# Nanobody substitutions against a penicillin-binding protein

The target is a penicillin-binding protein from Edwardsiella hoshinae.

Target sequence: MLMRNRMNELHCARGAFTLNNDLFTILILIEESVMDIKISIADASIAPLSPHQYQAYVAELEARVKEVYPESQVLIVHDCGETTFSASGFRDNDEVRIVLHELQQDVRQNGHWRTQS

Starting nanobody, numbered sequentially along the chain: QVQLQESGGGLVQAGGSLRLSCAASGSIYLIEAFGWYRQAPGKEREFVAGIIGNYKTIYADSVKGRFTISRDNDTVYLQMNSLKPEDTAVYYCAASYYFERLGEDEMDYWGQGTQVTVSS

Here is the predicted structure of the unmutated complex.
Amino acid sequence: MLMRNRMNELHCARGAFTLNNDLFTILILIEESVMDIKISIADASIAPLSPHQYQAYVAELEARVKEVYPESQVLIVHDCGETTFSASGFRDNDEVRIVLHELQQDVRQNGHWRTQS
Amino acid sequence: QVQLQESGGGLVQAGGSLRLSCAASGSIYLIEAFGWYRQAPGKEREFVAGIIGNYKTIYADSVKGRFTISRDNDTVYLQMNSLKPEDTAVYYCAASYYFERLGEDEMDYWGQGTQVTVSS
Repeated sequence: MLMRNRMNELHCARGAFTLNNDLFTILILIEESVMDIKISIADASIAPLSPHQYQAYVAELEARVKEVYPESQVLIVHDCGETTFSASGFRDNDEVRIVLHELQQDVRQNGHWRTQS
Repeated sequence: QVQLQESGGGLVQAGGSLRLSCAASGSIYLIEAFGWYRQAPGKEREFVAGIIGNYKTIYADSVKGRFTISRDNDTVYLQMNSLKPEDTAVYYCAASYYFERLGEDEMDYWGQGTQVTVSS
């Protein structure tokens, strides 16, 4: 876990907790979509980013994913663990995850968000 | 740090409506989830509604169809319609850094609460 001034508020102290299945463990269900994408970005990957850079990074990544999969529901979040990619409802979900991984790497390394302050 | 301030509580007759607001300030760009909880006198605090990101909503069974949670930038709303005396409680806004963590013990920040009183 990496800390910046505002990123000091990211605490994985609850990362050792399992989700509470009997109260608020809610699977993220995109009700109308059969094609769902979730990208969970590791806290470590976003820790060096300013707030503006983080917001721009997420917006750019979402736009890139929507260009390839325009009918998908896309959820981009951050989490304590490693960056992960999930896809459901596609003809080949494994292929989608590979594409998502490539898109995320390209946006992270080469995205336009990097010129933001 | 994130600060949460509730407003909009008050006294209303059964069948009436209220809209609660939760103003969030500070470094809210990392907050993935907001929730509303309530505590009636002598009872444990209970989940009412939650919103994840900008669109995914979850409701307690006791309020489904009557309450609507929504978010507009830094403000989270709870529209409460068809209010019943059983809805009388102090309502709390809460926030979490992580999208799957809407448990009461998983919320990172809490507001001070706003009283809602529904008379018969």

All structures and binding effects here come from computation, not measurement.

## Tyrosine in place of Phe99

In the binder's CDR3 loop, Phe99 rests against target Lys38, Leu75 and Val77. Is tyrosine a gain or a loss for binding?

Prediction: Seemingly a gain. This design becomes the incumbent, the best so far and the basis for further substitutions.

Tyr99 touches target Phe24 and Val77 and hydrogen-bonds to Lys38, which loses its salt bridge with binder Glu100. Binder Lys56 gains one with target Asp36. The hydroxyl probably suits this partly charged, partly hydrophobic patch.

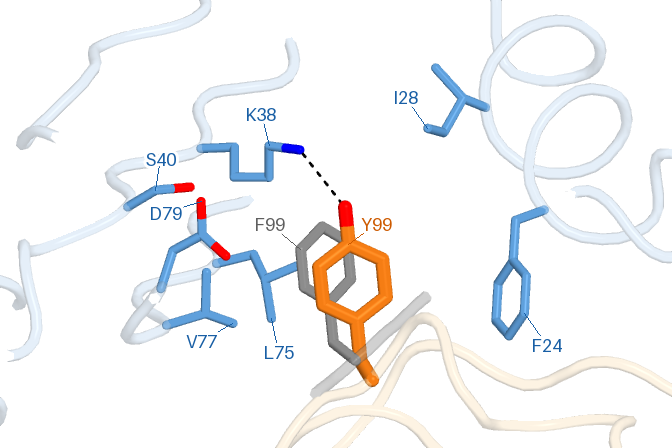
Tyrosine (orange) in place of Phe99 (gray), with target residues including Phe24, Lys38 and Val77 in blue. Only one of the repeated predictions is pictured each time, with dashes for its possible hydrogen bonds; only those that persist from model to model count as bonds in the text.

## Tryptophan in place of Tyr55

CDR2's Tyr55 touches target Val74 and hydrogen-bonds to the backbone there and at Leu75. What's the verdict on tryptophan?

Prediction: Favourable. Binding improves, and Trp55 joins the incumbent.

Tryptophan keeps the bond to target Val74 and spreads across Gln73, Val74 and Leu75. Broader coverage of this strand likely helps, although binder Lys56 loses its salt bridge.

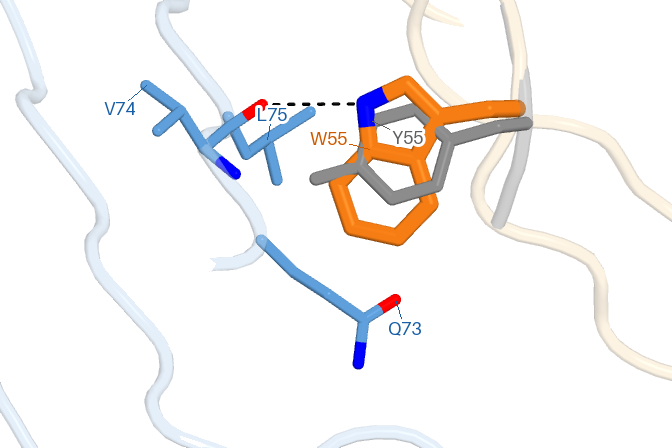
Tryptophan in place of Tyr55, beside target Gln73, Val74 and Leu75.

## Asparagine in place of Tyr98

CDR3's Tyr98 lies against target Cys12, His78 and Asp79 and hydrogen-bonds to Asp43. Does asparagine gain or lose affinity relative to the incumbent?

Prediction: It loses a great deal.

No reliable binding pose emerges. Asparagine is presumably too short to fill the ring's space and reach the target aspartate.

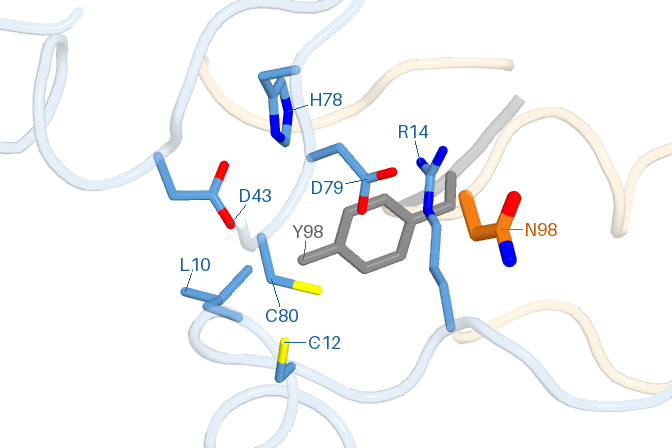
Asparagine in place of Tyr98, with target Cys12, Asp43 and His78.

## Leucine in place of Tyr29

CDR1's Tyr29 nestles among the target's helical residues Arg6, Pro51, Tyr54 and Gln55. Is leucine a gain or a loss?

Prediction: Seemingly a large loss.

The nanobody cannot be placed with confidence, suggesting that hydrophobicity alone cannot replace the broad, flat ring.

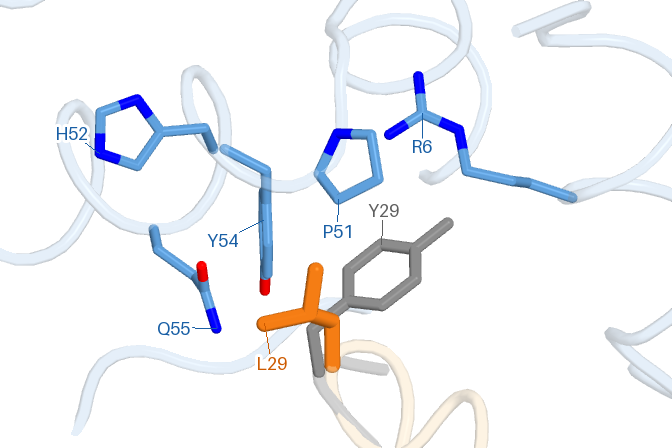
Leucine in place of Tyr29, overlaid on the incumbent's pose near target Arg6, Pro51 and Tyr54.

## Valine in place of Tyr29

What's the verdict on valine, a small, branched replacement for the ring that meets those same target helices?

Prediction: Unfavourable, with much weaker binding.

Val29 makes no lasting contact, the pose shifts, and binder Lys56 leaves target Leu27. Valine probably lacks the reach.

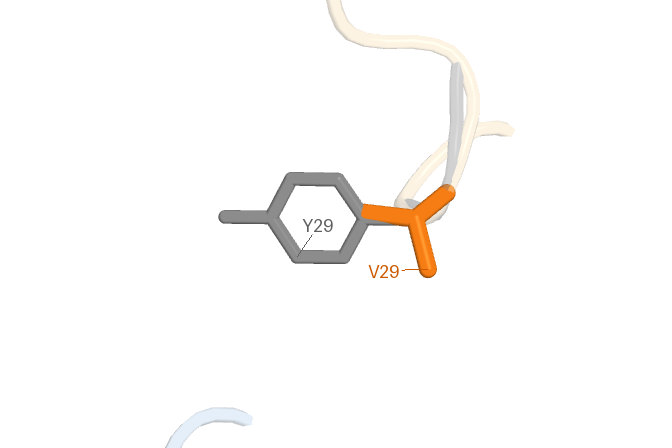
Valine in place of Tyr29, with the incumbent overlaid on the variant's pose and no target residues drawn.

## Histidine in place of Tyr29

Histidine offers a smaller, polar ring where Tyr29 meets target Arg6, Pro51, Tyr54 and Gln55. Does affinity rise or fall?

Prediction: It falls sharply.

There is no dependable pose to inspect, but aromatic character alone appears insufficient.

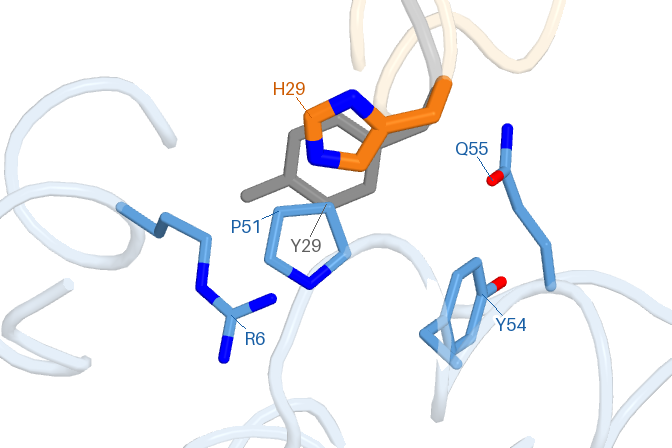
Histidine in place of Tyr29, overlaid on the incumbent's pose near target Arg6, Tyr54 and Gln55.

## Phenylalanine in place of Tyr29

Phenylalanine keeps the ring that lies against the target helices and drops only the hydroxyl. Is that a gain or a loss?

Prediction: Apparently a large loss.

Phe29 retains target Pro51 and Gln55 but trades Arg6 and Tyr54 for Met7. Tyrosine's hydroxyl may help seat the ring, though no hydrogen bond is seen that would explain so large an effect.

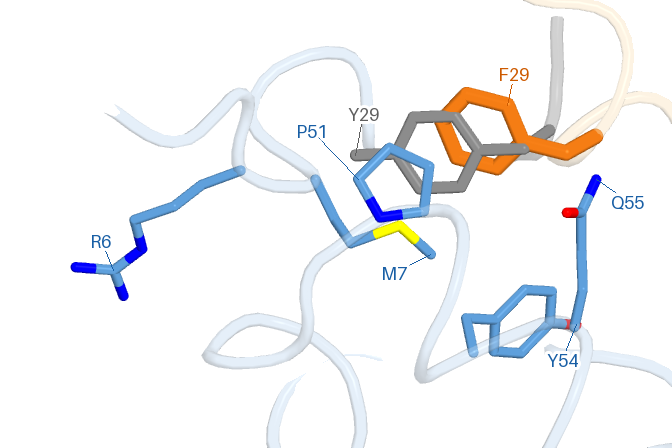
Phenylalanine in place of Tyr29, with target Arg6, Met7, Pro51 and Gln55.

## Glutamine in place of Glu32

CDR1's Glu32 touches target Val77 and His78, hydrogen-bonding to the histidine's backbone and side chain. What's the verdict on uncharged glutamine?

Prediction: Unfavourable, with weaker binding.

Gln32 keeps these contacts, so they do not explain the decline. Elsewhere, binder Gln1 and Tyr97 lose contacts with target Glu9 and Leu10 respectively, while binder Tyr98 gains a bond to target His11.

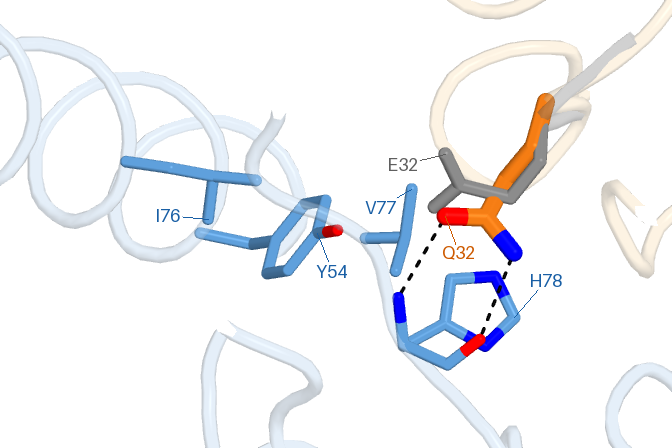
Glutamine in place of Glu32, beside target Val77 and His78.

## Aspartate in place of Tyr97

CDR3's Tyr97 lies along target Glu9, Leu10 and His11, and its backbone hydrogen-bonds to target His78. Does aspartate gain or lose affinity?

Prediction: It loses heavily.

No convincing complex forms. Aspartate removes the ring, and its negative charge may also repel target Glu9.

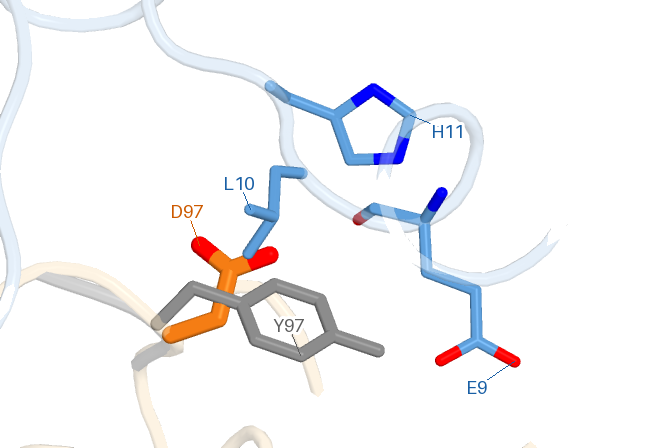
Aspartate in place of Tyr97, overlaid on the incumbent's pose near target Glu9, Leu10 and His11.

## Phenylalanine in place of Tyr98

Binder Tyr98 combines ring packing with a hydrogen bond to target Asp43. Is phenylalanine a gain or a loss?

Prediction: Seemingly a large loss.

The pose becomes uncertain. Since only the hydroxyl is removed, its bond to the target aspartate is probably an anchor.

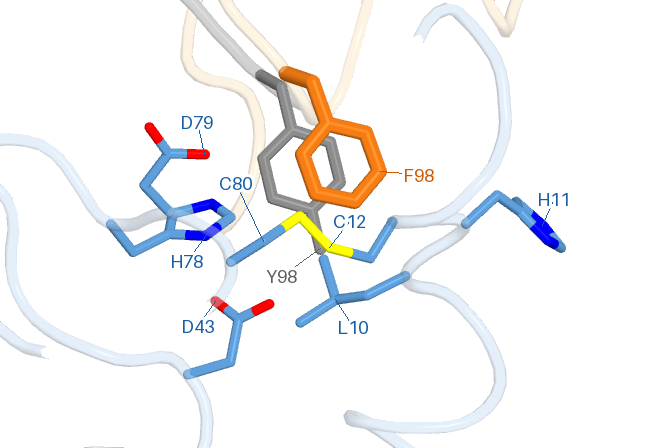
Phenylalanine in place of Tyr98, overlaid on the incumbent's pose near target Asp43, His78 and Asp79.

## Methionine in place of Trp55

Binder Trp55 covers target Gln73 through Leu75 and bonds to that strand's backbone. What's the verdict on methionine?

Prediction: Strongly unfavourable for binding.

Met55 only grazes target Gln73 and Val74. Binder Tyr29, Leu30 and Lys56 also lose contacts, though Ile58 and Leu102 settle against target Phe24. Methionine lacks the flat face and side-chain hydrogen-bond donor that tyrosine and tryptophan share, which likely accounts for the drop.

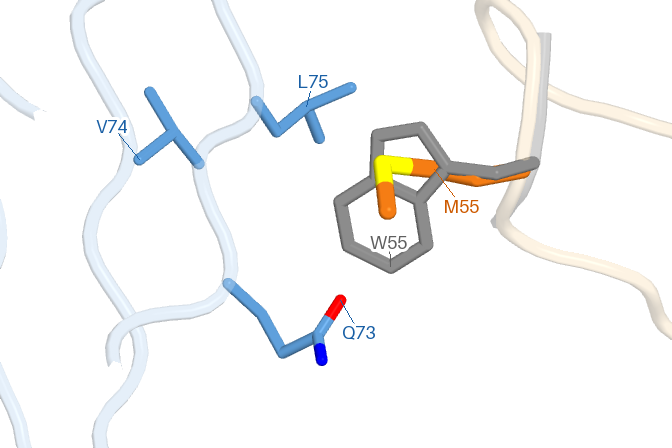
Methionine in place of Trp55, with target Gln73, Val74 and Leu75.

## Glutamine in place of Tyr97

Glutamine puts a neutral amide where Tyr97 lines target Glu9 through His11. Does affinity rise or fall?

Prediction: It falls steeply.

Gln97 hydrogen-bonds to the target backbone at Glu9 and His11, but the pose shifts and binder Trp55 lets go of target Val74. New polar bonds apparently cannot replace the ring's packing.

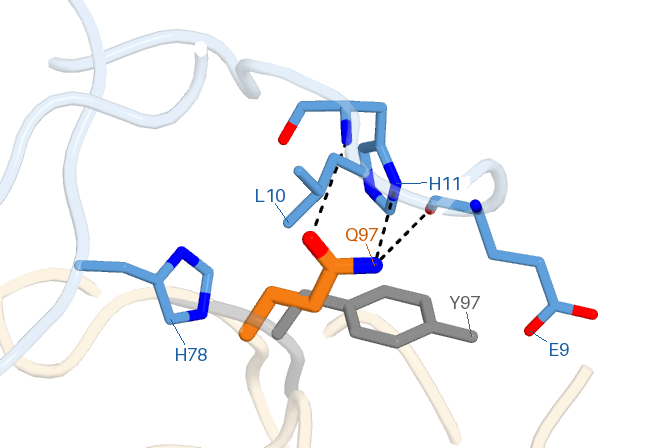
Glutamine in place of Tyr97, with target Glu9, His11 and His78.

## Asparagine in place of Glu32, leucine in place of Ile58, serine in place of Asp105

Binder Glu32 meets target Val77 and His78, CDR2's Ile58 touches target Leu23, Ile26 and Leu27, and CDR3's Asp105 has no steady partner. Are these substitutions together a gain or a loss?

Prediction: Seemingly a large gain. All three enter the incumbent.

Asn32 retains target Val77 and the bond to His78's backbone, but not the bond to its side chain. Leu58 touches target Leu27, and Ser105 remains free. These contacts do not explain the gain, and no single substitution can take the credit.

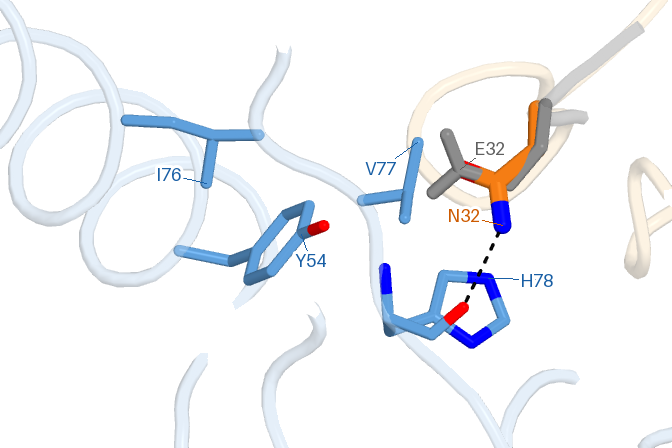
Asparagine in place of Glu32, beside target Val77 and His78.

## Aspartate in place of Asn32 and Arg101, phenylalanine in place of Glu104

Binder Asn32 holds target Val77 and His78. In CDR3, Arg101 leans on target Phe17, while Glu104 has no regular contact. What's the verdict on this combination?

Prediction: Neutral. Binding is about unchanged, and the incumbent stays.

Asp32 preserves asparagine's contacts, Asp101 forms a salt bridge with target Arg14, and Phe104 meets target Asn21. The pose shifts, however, and binder Gln1, Tyr97 and Glu100 lose contacts, perhaps cancelling any benefit.

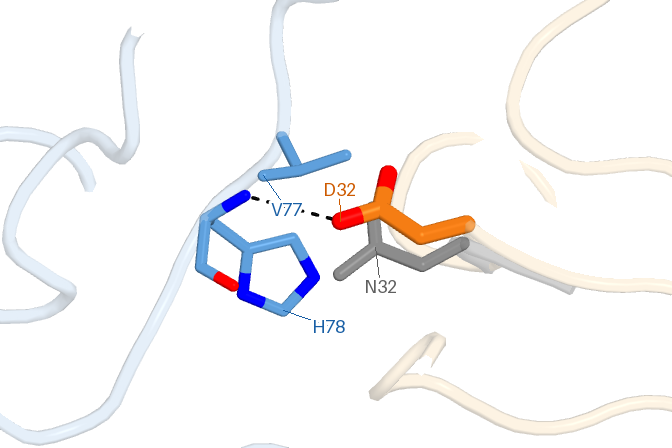
Aspartate in place of Asn32, beside target Val77 and His78.

## Aspartate in place of Glu104

Binder Glu104 has no consistent target partner. Does shortening it to aspartate gain or lose affinity?

Prediction: Neither, to any clear degree. The incumbent stands.

Asp104 merely brushes target Phe17, as seems fitting for a peripheral substitution that preserves charge.

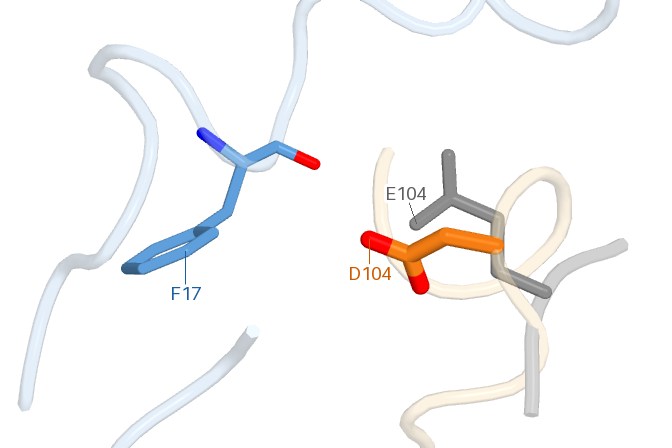
Aspartate in place of Glu104, near target Phe17.

## Tryptophan in place of Leu102

CDR3's Leu102 only skims target Phe24. Is bulkier tryptophan a gain or a loss?

Prediction: Seemingly a loss.

Trp102 reaches target Thr25, but the pose moves. Binder Tyr97 trades target Leu10 for His11, and binder Tyr98 and Glu100 lose packing against target His78 and Phe17 respectively. The added bulk may unseat more valuable contacts.

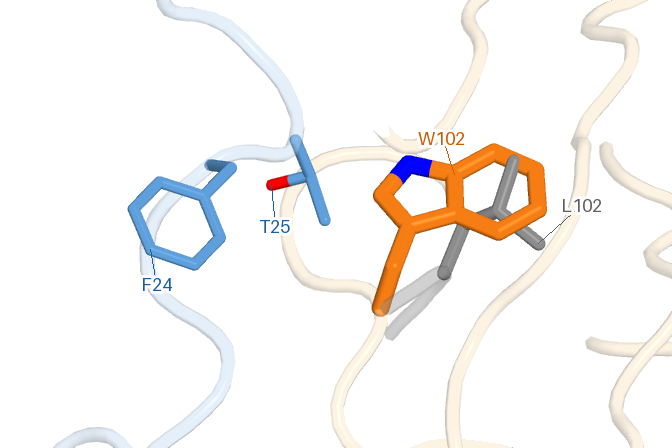
Tryptophan in place of Leu102, beside target Phe24 and Thr25.

## Glycine in place of Tyr97

Binder Tyr97 now rests on target Glu9 and Leu10, hydrogen-bonding to Glu9 and, through its own backbone, to target His78. What's the verdict on glycine?

Prediction: Unfavourable, with far weaker binding.

Gly97 scarcely reaches target His11, and the nanobody adopts a different pose. As with aspartate and glutamine, losing the ring probably removes a support that orients the binder.

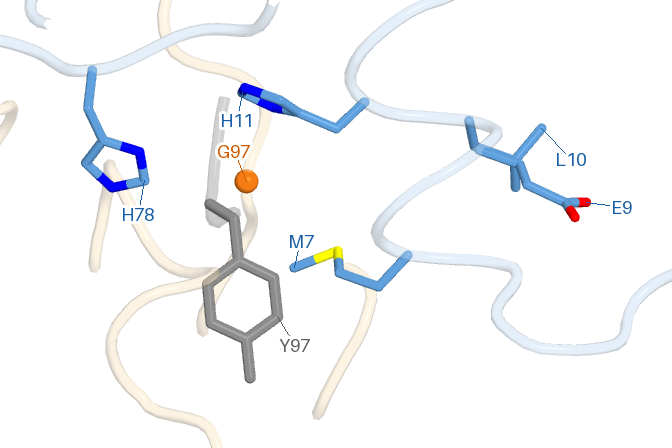
Glycine in place of Tyr97, with target Glu9, Leu10, His11 and His78.

## What this target wants from a binder

The best design carries tyrosine in place of Phe99, tryptophan in place of Tyr55, asparagine in place of Glu32, leucine in place of Ile58 and serine in place of Asp105. It is predicted to bind far better than the start, with a confidently modelled interface.

Final sequence: QVQLQESGGGLVQAGGSLRLSCAASGSIYLINAFGWYRQAPGKEREFVAGIIGNWKTLYADSVKGRFTISRDNDTVYLQMNSLKPEDTAVYYCAASYYYERLGESEMDYWGQGTQVTVSS

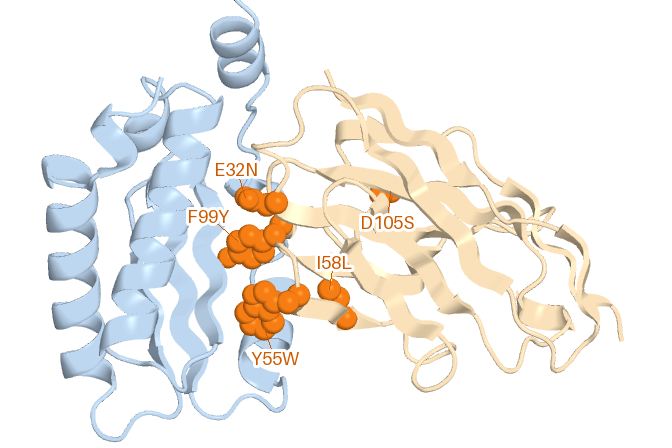
The final complex, with the target pale blue, the binder pale orange and the substituted side chains as orange spheres.

The predictions favour an interface carried by aromatic side chains that can also hydrogen-bond. Binder Tyr29 fits against the target helices, Tyr97 lines target Glu9 and Leu10, Tyr98 bonds to target Asp43, and Tyr99 bonds to target Lys38. Binder Trp55 covers the target strand around Val74 and bonds to its backbone.

Binder Asn32, Leu58 and Ser105 are favoured as a set, while position 104 accepts either acidic residue. The predictions argue against glutamine at 32, tryptophan at 102, smaller side chains at 29, 55, 97 or 98, and removing even the hydroxyl at 29, 98 or 99.